The site to be recognized on the Costars family protein ABRACL, from Boreoeutheria, is a stretch of helix and loop where acidic, basic and hydrophobic side chains lie close together. An antibody Fv has to cover the greasy parts while compensating each polar group that it takes out of water. Every structure and every effect on binding described here is computed, not measured.

Target sequence: MNVDHEVNLLVEEIHRLGSKNADGKLSVKFGVLFRDDKCANLFEALVGTLKAAKRRKIVTYPGELLLQGVHDDVDIILLQD

Starting Fv: VH: QVQLVQSGAEVKKPGSSVKVSCKASGGEIKYLAISWVRQAPGQGLEWMGWILAVKGKTNYAQKFQGRVIITADESSNTAYMELNSLKSEDTAVYYCAKGMLLGGGTPPSDRRYYLEIWGQGTMVTVSS VL: DIVLTQTPLSLPVSLGDQASISCRSSQSLLDSDGNSYLHWYLQKPGQSPKLLIYKVSNRESGVPDRFSGSGSGTDFTLKISRVEAEDLGVYFCSQVDPYGRHTFGAGTKLELK

Folding the sequences together gives this model.
Amino acid sequence: MNVDHEVNLLVEEIHRLGSKNADGKLSVKFGVLFRDDKCANLFEALVGTLKAAKRRKIVTYPGELLLQGVHDDVDIILLQD
Amino acid sequence: QVQLVQSGAEVKKPGSSVKVSCKASGGEIKYLAISWVRQAPGQGLEWMGWILAVKGKTNYAQKFQGRVIITADESSNTAYMELNSLKSEDTAVYYCAKGMLLGGGTPPSDRRYYLEIWGQGTMVTVSS
Amino acid sequence: DIVLTQTPLSLPVSLGDQASISCRSSQSLLDSDGNSYLHWYLQKPGQSPKLLIYKVSNRESGVPDRFSGSGSGTDFTLKISRVEAEDLGVYFCSQVDPYGRHTFGAGTKLELK
Repeated sequence: MNVDHEVNLLVEEIHRLGSKNADGKLSVKFGVLFRDDKCANLFEALVGTLKAAKRRKIVTYPGELLLQGVHDDVDIILLQD
Repeated sequence: QVQLVQSGAEVKKPGSSVKVSCKASGGEIKYLAISWVRQAPGQGLEWMGWILAVKGKTNYAQKFQGRVIITADESSNTAYMELNSLKSEDTAVYYCAKGMLLGGGTPPSDRRYYLEIWGQGTMVTVSS
Repeated sequence: DIVLTQTPLSLPVSLGDQASISCRSSQSLLDSDGNSYLHWYLQKPGQSPKLLIYKVSNRESGVPDRFSGSGSGTDFTLKISRVEAEDLGVYFCSQVDPYGRHTFGAGTKLELK
């Protein structure tokens, strides 16, 4: 599955799993994404897709690392549709 | 929450086959990693195989290779385990279980699931 | 093939006792990523197994903190600090390899004296 396609799927999953934050943007916890069965098993590597989406300014989140069990509470914020 | 409900108990003769169903609710079977585990009376747990339908992948324990077929049907949201050429030692409770992926799929080939949610079990008795 | 050996096979206790269950692997479970993919399940009488602890020491959601796991390499331990009636049943250790293949220990039955 190519990266462009996976980033588009990621945006769809953020719409499904996320909720609006105080700034009116869709936001979802990293832990919510990786515990979701579809996200866990649909993407080749969820963290890789998140990094690609961040580089493309489609999502934002603090820091460079997203480690399961450590960064579960990190907010993944959708910047553009 | 995902729930797994299995088909009812079966009594089979040696040499025949059994097909146990595992219906999912609260999630789409296509996206679930489903393992099959059996437990002979008074014995421990024995892993038989898993399926991940969205990737078109199966993996079978070597002991069961050639006798077990694990499938998933998206239209009925049901996984199946078929065990052929039954013997008396195949008498067991058969469980389906949904896996939770460890490590977020890194590397992508890594399939280390823990078995998060289990069906209620299906007793299969092989006797005359 | 990896073999997991549990001891004891039967562990009679009184309520309130500390319990300790051992799981020994025939080969090291230390992966190149620094983790050991060793898990603990509890099967209560008449029920399906349920996950208690994953990756040696991580409690599953809803599991009381009286359960703790430890160990490394080939030797792993599950401890219950104060046994309650709801803790009775059979405990299984398990390991999973990168291909998703599982191995289970034979089980340890925690039962009242």

Antibody residues carry H: or L: for the heavy or light chain and are numbered sequentially along each, while target residues have no prefix. Each variant is built on, and compared with, the best design so far, called the template.

At the start, the heavy chain makes the contacts. In CDR-H1, H:Y31 lies against K38 and H:L32 against D37. In CDR-H2, H:L52 rests on N41, and H:K55 engages L42 and E44. From CDR-H3, H:K98 forms a salt bridge with D37, H:M100 leans on R35, H:Y113 hydrogen-bonds to N41, and the H:G103 backbone bonds to Q68.

H:A33S scores above the starting design and becomes the template. Like the alanine, this CDR-H1 serine only grazes N41, and the H:G103 bond to Q68 disappears. A small hydroxyl may suit the polar surroundings, but the contacts do not explain the gain.

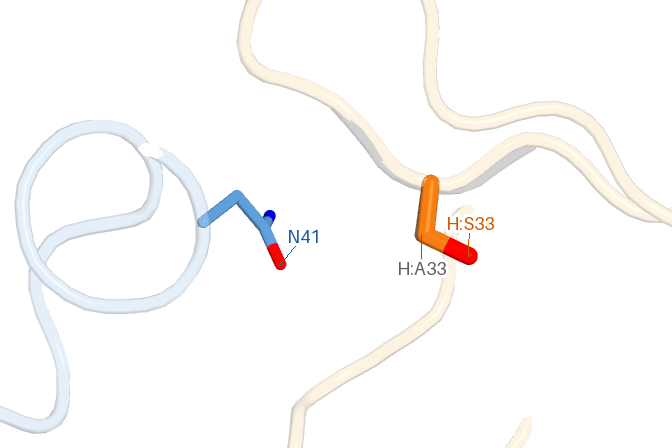
H:A33S beside N41, with the old side chain in gray, the new one in orange and the target in blue. Each close-up shows one of several predicted models, with close polar atoms joined by dashes; the text follows the consensus of the predictions, so the two can differ.

H:Y31F + H:L52R + H:G99Q ranks lower than the template. The phenylalanine keeps the tyrosine's contacts, and the arginine trades packing against N41 for a bond to its backbone and a salt bridge with E44. In CDR-H3, the glutamine gives up glycine's light touch on D37, and H:Y113 loses its bond to N41, although the Q68 bond returns. The new polar contacts apparently do not repay what is disturbed.

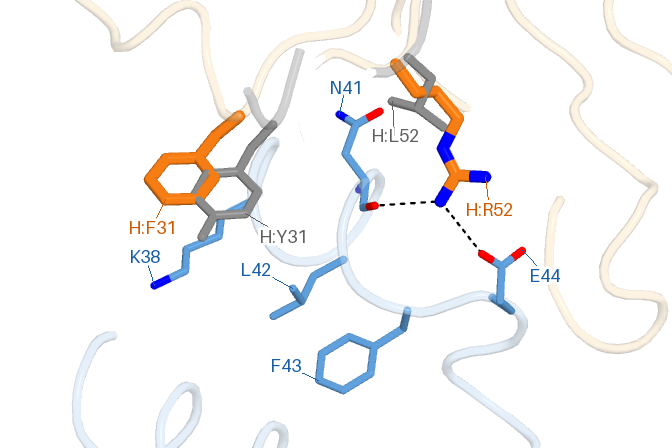
H:Y31F and H:L52R with K38, N41, L42, F43 and E44.

The calculation favors H:K57R + H:L102V, and both substitutions are carried forward. Neither lysine nor arginine at H:57, in CDR-H2, holds a steady contact here, and valine in CDR-H3 skims Q68 as leucine does. Both changes are conservative, and the contacts give no reason to credit either.

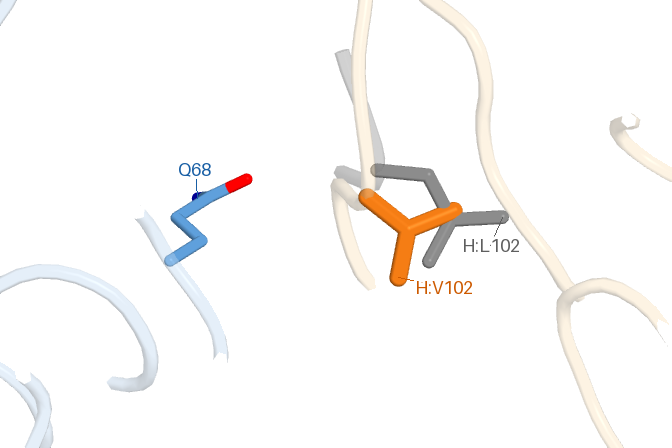
H:L102V beside Q68.

H:M100Q + H:G105D + H:Y113G is a poorer predicted binder. Methionine's packing against R35 gives way to glancing contacts with F34, R35 and D37, and removing the tyrosine removes its bond to N41. The Q68 bond reappears, but the aspartate settles against V47, a hydrophobic partner for a carboxylate. Any of these CDR-H3 substitutions could carry the cost.

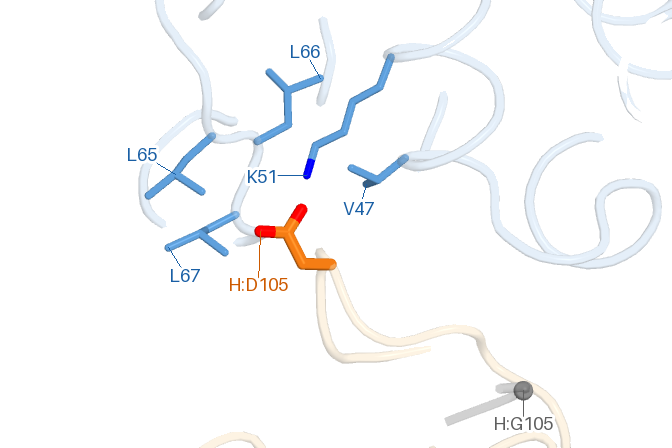
H:G105D near V47, K51, L65, L66 and L67, with the old binder laid onto the new pose.

With H:G99S + H:G105S, predicted binding is much weaker. The glycines lightly touch D37 and E44, respectively, whereas the serines hold no steady contact. Further along the loop, H:R111 and H:Y113 both lose their hydrogen bonds to N41. Glycine permits backbone angles that serine resists, so a change in loop shape is a plausible cause.

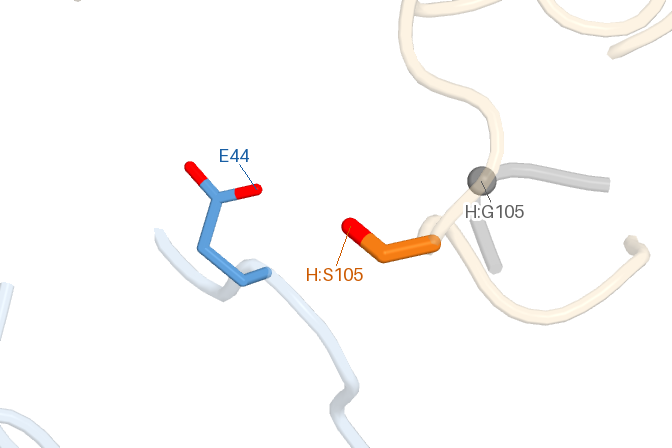
H:G105S with E44.

H:S33Y + H:G105S + H:Y113M scores below the template. The new tyrosine presses against N41, but the methionine cannot replace the hydroxyl that H:Y113 offers that residue. H:S105 brushes V47, L66 and L67 instead of E44. Packing is also lost between H:V54 and N41, H:K98 and D37, and H:L101 and A40, perhaps because the larger ring displaces its neighbors.

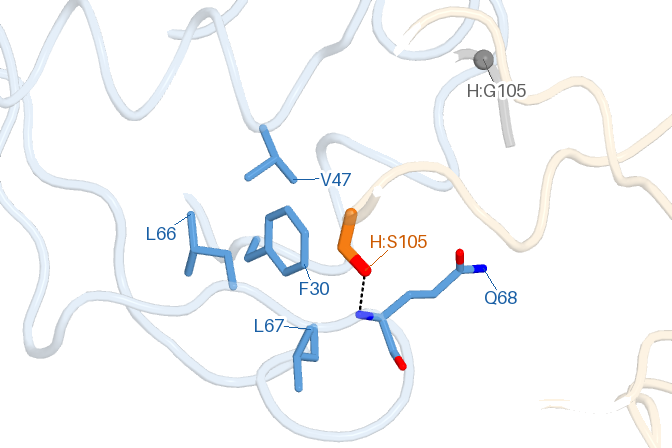
H:G105S near F30, V47, L66, L67 and Q68, with the old binder superposed on the new pose.

H:K98Y is strongly disfavored by the calculation. In the template, this lysine at the base of CDR-H3 lies along D37 and pairs with its charge, which a neutral tyrosine cannot do. The variant cannot be placed reliably on the target, so its contacts are unknown. The substitution stands alone, however, and points to the lost charge, the added bulk or both.

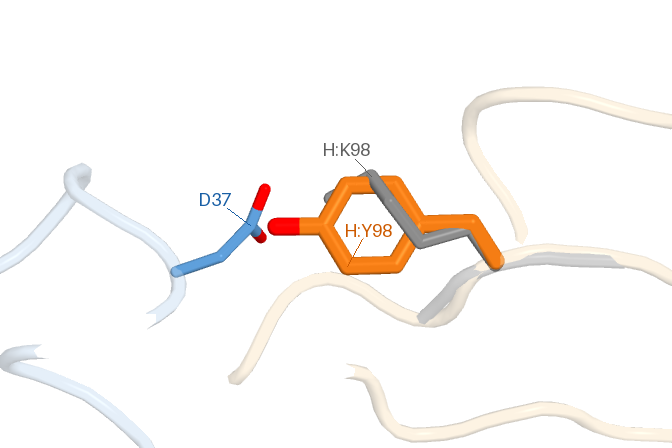
H:K98Y beside D37, with the variant laid onto the template's pose.

H:Y31W + H:R111S ranks far lower. Tryptophan preserves both the packing against K38 and the backbone bond to N41. Serine keeps none of the arginine's hydrogen bonds to N41 and to the backbone of A40 and F43. H:K55 also loses its polar links to L42 and E44, and H:K98 its packing against D37. The missing arginine is the likelier cause, though the larger ring may contribute.

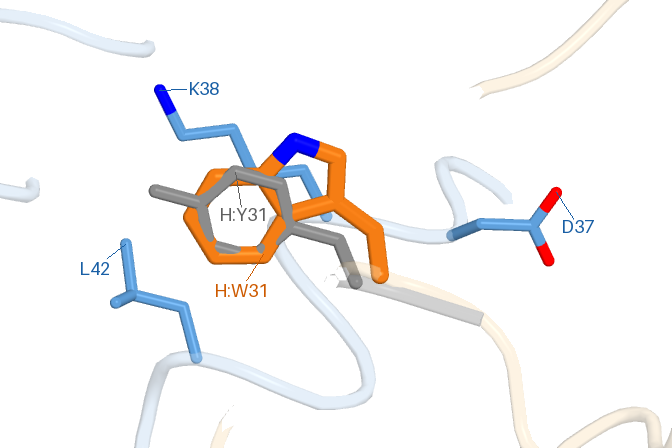
H:Y31W with D37, K38 and L42.

H:M100R + H:P107N + H:S109G is a better predicted binder and becomes the template. Arginine retains methionine's packing against R35 while adding a bond to the R35 backbone and a salt bridge with D37. Where proline and serine have no steady contact, H:N107 grazes E44 and A45, and the H:G109 backbone hydrogen-bonds with E44.

Elsewhere, H:G105 pairs backbone to backbone with L46 and V47, and H:G103 regains Q68, while H:K98 loses its packing against D37 but keeps the salt bridge. Both the added charge and a loop freer to settle onto the target could help, and their shares cannot be separated.

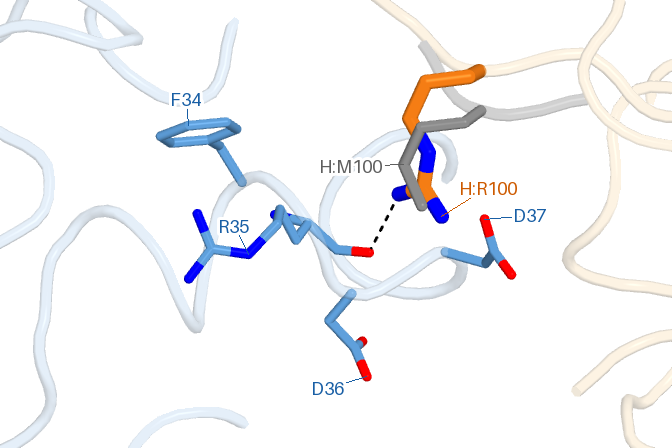
H:M100R with F34, R35, D36 and D37.

H:L32H + H:K55Y + H:R100W scores far below this template. It yields no trustworthy pose, so only the old contacts can guide an explanation. Rings replace the leucine against D37, the lysine that pairs with E44 and the arginine that spans R35 and D37. Withdrawing positive charge from those carboxylates is probably costly.

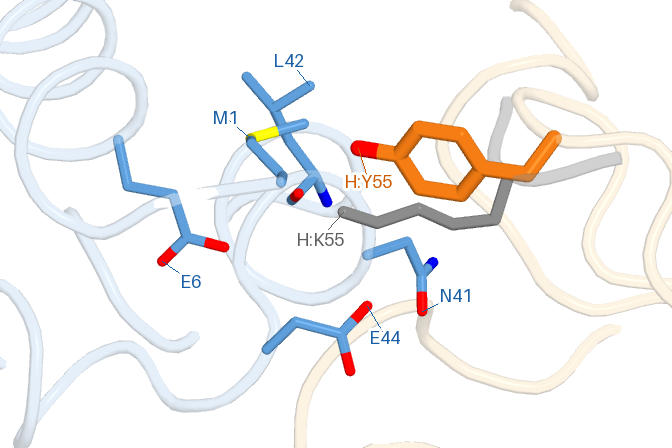
H:K55Y near M1, E6, N41, L42 and E44, with the variant laid onto the template's pose.

Predicted binding is much weaker for H:L32R + H:R100M + H:R111A. H:R32 gains a salt bridge with D37, but H:M100 keeps only the packing against R35, and alanine abandons the bonds to A40 and N41. H:K55 shifts its backbone partner from L42 to F43, H:Y113 leans onto N41, and H:V54 and H:L101 lose their packing. A new charge pair seems unable to replace the CDR-H3 arginines' network.

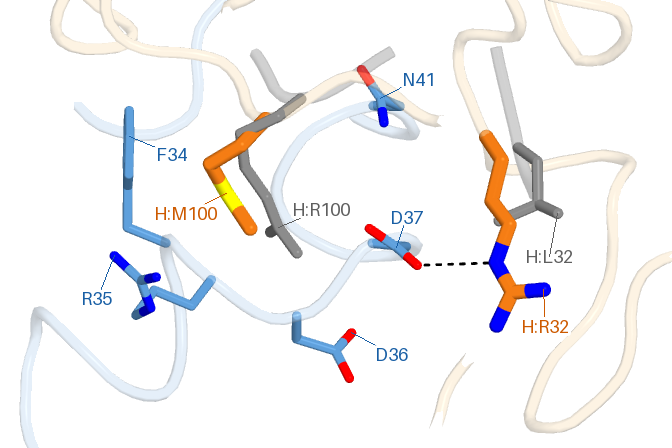
H:R100M and H:L32R with F34, R35, D36, D37 and N41.

The calculation disfavors H:Y31L + H:G103S + H:P108L. H:L31 still meets K38, and the bonds from H:31 to N41 and H:103 to Q68 survive, as backbone bonds can when side chains change. H:L108 sits more firmly against E44 than proline does, but H:R111 loses its bond to N41. That loss, or a greasy side chain against a carboxylate, may explain the result.

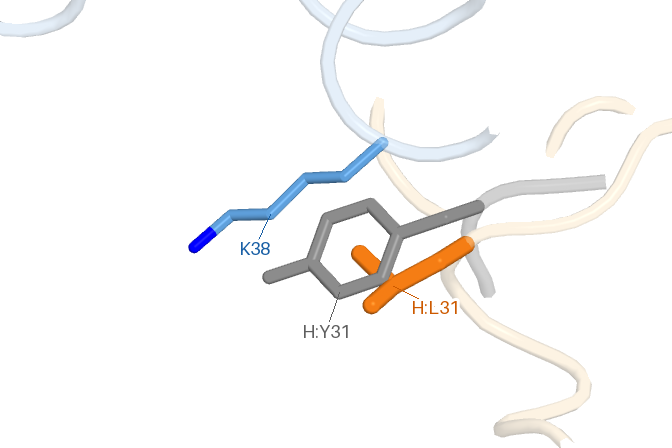
H:Y31L beside K38.

H:R57K ranks about level with the template, which is kept. The arginine now forms a salt bridge with E44, and the restored lysine has no steady contact. The bridge therefore appears to add little, perhaps because H:K55 already pairs with E44.

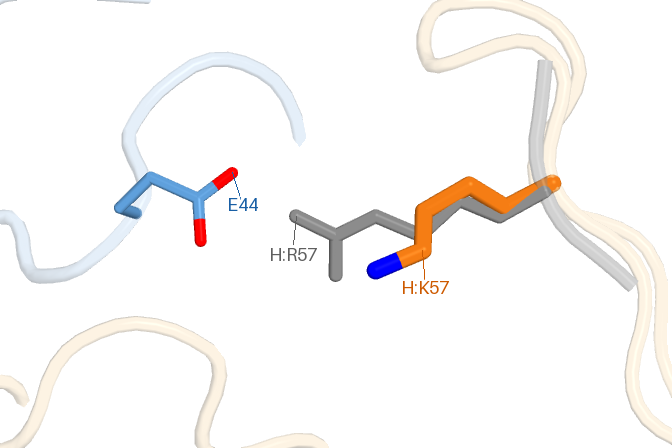
H:R57K with E44.

H:S33R + H:N107Y is a much poorer predicted binder. Despite its length, arginine only grazes N41, as serine does, and tyrosine loses asparagine's light contact with E44 and A45. H:V54 comes away from N41 and H:T106 from V47, and the template's backbone bond between H:G105 and G48 breaks. Extra bulk may be unseating the loops.

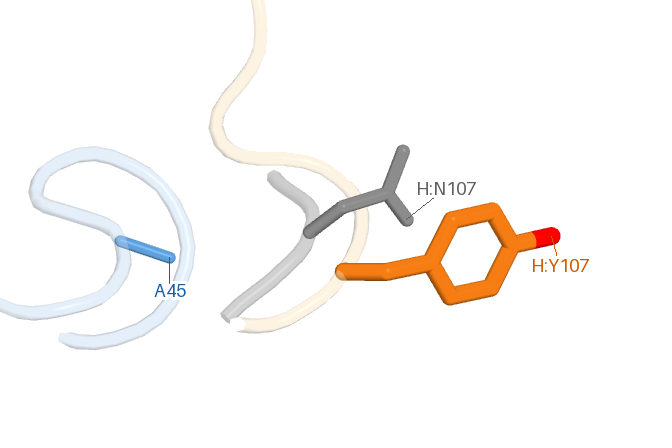
H:N107Y with A45.

H:G104R + H:R111E ranks far below the template. The new arginine bonds to the A40 backbone, whereas glycine only skims V47 and Q68. Glutamate, which cannot donate hydrogen bonds as arginine does, loses both A40 and N41. H:V54's packing and the bonds from H:K55 to L42 and H:G105 to G48 go too, suggesting that reaching A40 from another position is not enough.

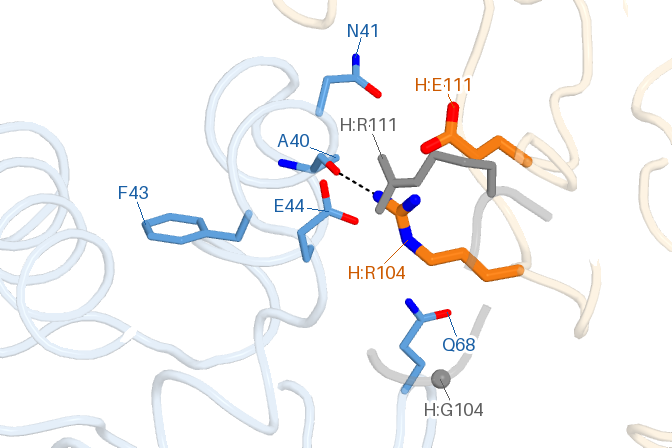
H:R111E and H:G104R with A40, N41, F43, E44 and Q68.

The best design overall is H:A33S + H:K57R + H:M100R + H:L102V + H:P107N + H:S109G, with the light chain unchanged. It scores far above the start, and its interface is predicted with confidence.

Final Fv: VH: QVQLVQSGAEVKKPGSSVKVSCKASGGEIKYLSISWVRQAPGQGLEWMGWILAVKGRTNYAQKFQGRVIITADESSNTAYMELNSLKSEDTAVYYCAKGRLVGGGTNPGDRRYYLEIWGQGTMVTVSS VL: DIVLTQTPLSLPVSLGDQASISCRSSQSLLDSDGNSYLHWYLQKPGQSPKLLIYKVSNRESGVPDRFSGSGSGTDFTLKISRVEAEDLGVYFCSQVDPYGRHTFGAGTKLELK

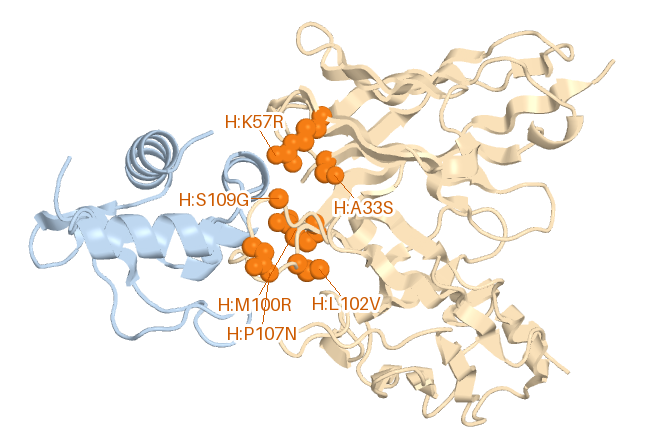
The whole final complex, with the target in pale blue, the binder in pale orange and the side chains that differ from the start as orange spheres.

The predictions favor long, basic side chains in specific places: H:K98 and H:R100 at D37, H:K55 at L42 and E44, and H:R111 at A40 and N41. Of these, only H:K98 is tested alone, though every variant lacking H:R111 ranks far lower. Around them, the favored design keeps the H:Y113 hydroxyl on N41 and packing from H:Y31, H:L32, H:L52, H:V54 and H:L101. Either lysine or arginine serves at H:57.

They also favor a small residue at H:33 and a glycine-rich CDR-H3, with H:G103, H:G105 and H:G109 offering backbone to Q68, L46 through G48, and E44, respectively. The changes to avoid, judging mostly from combined substitutions, are bulk at H:33, side chains at H:G99 or H:G105, and new salt bridges bought at the expense of the hydrogen bonds around N41.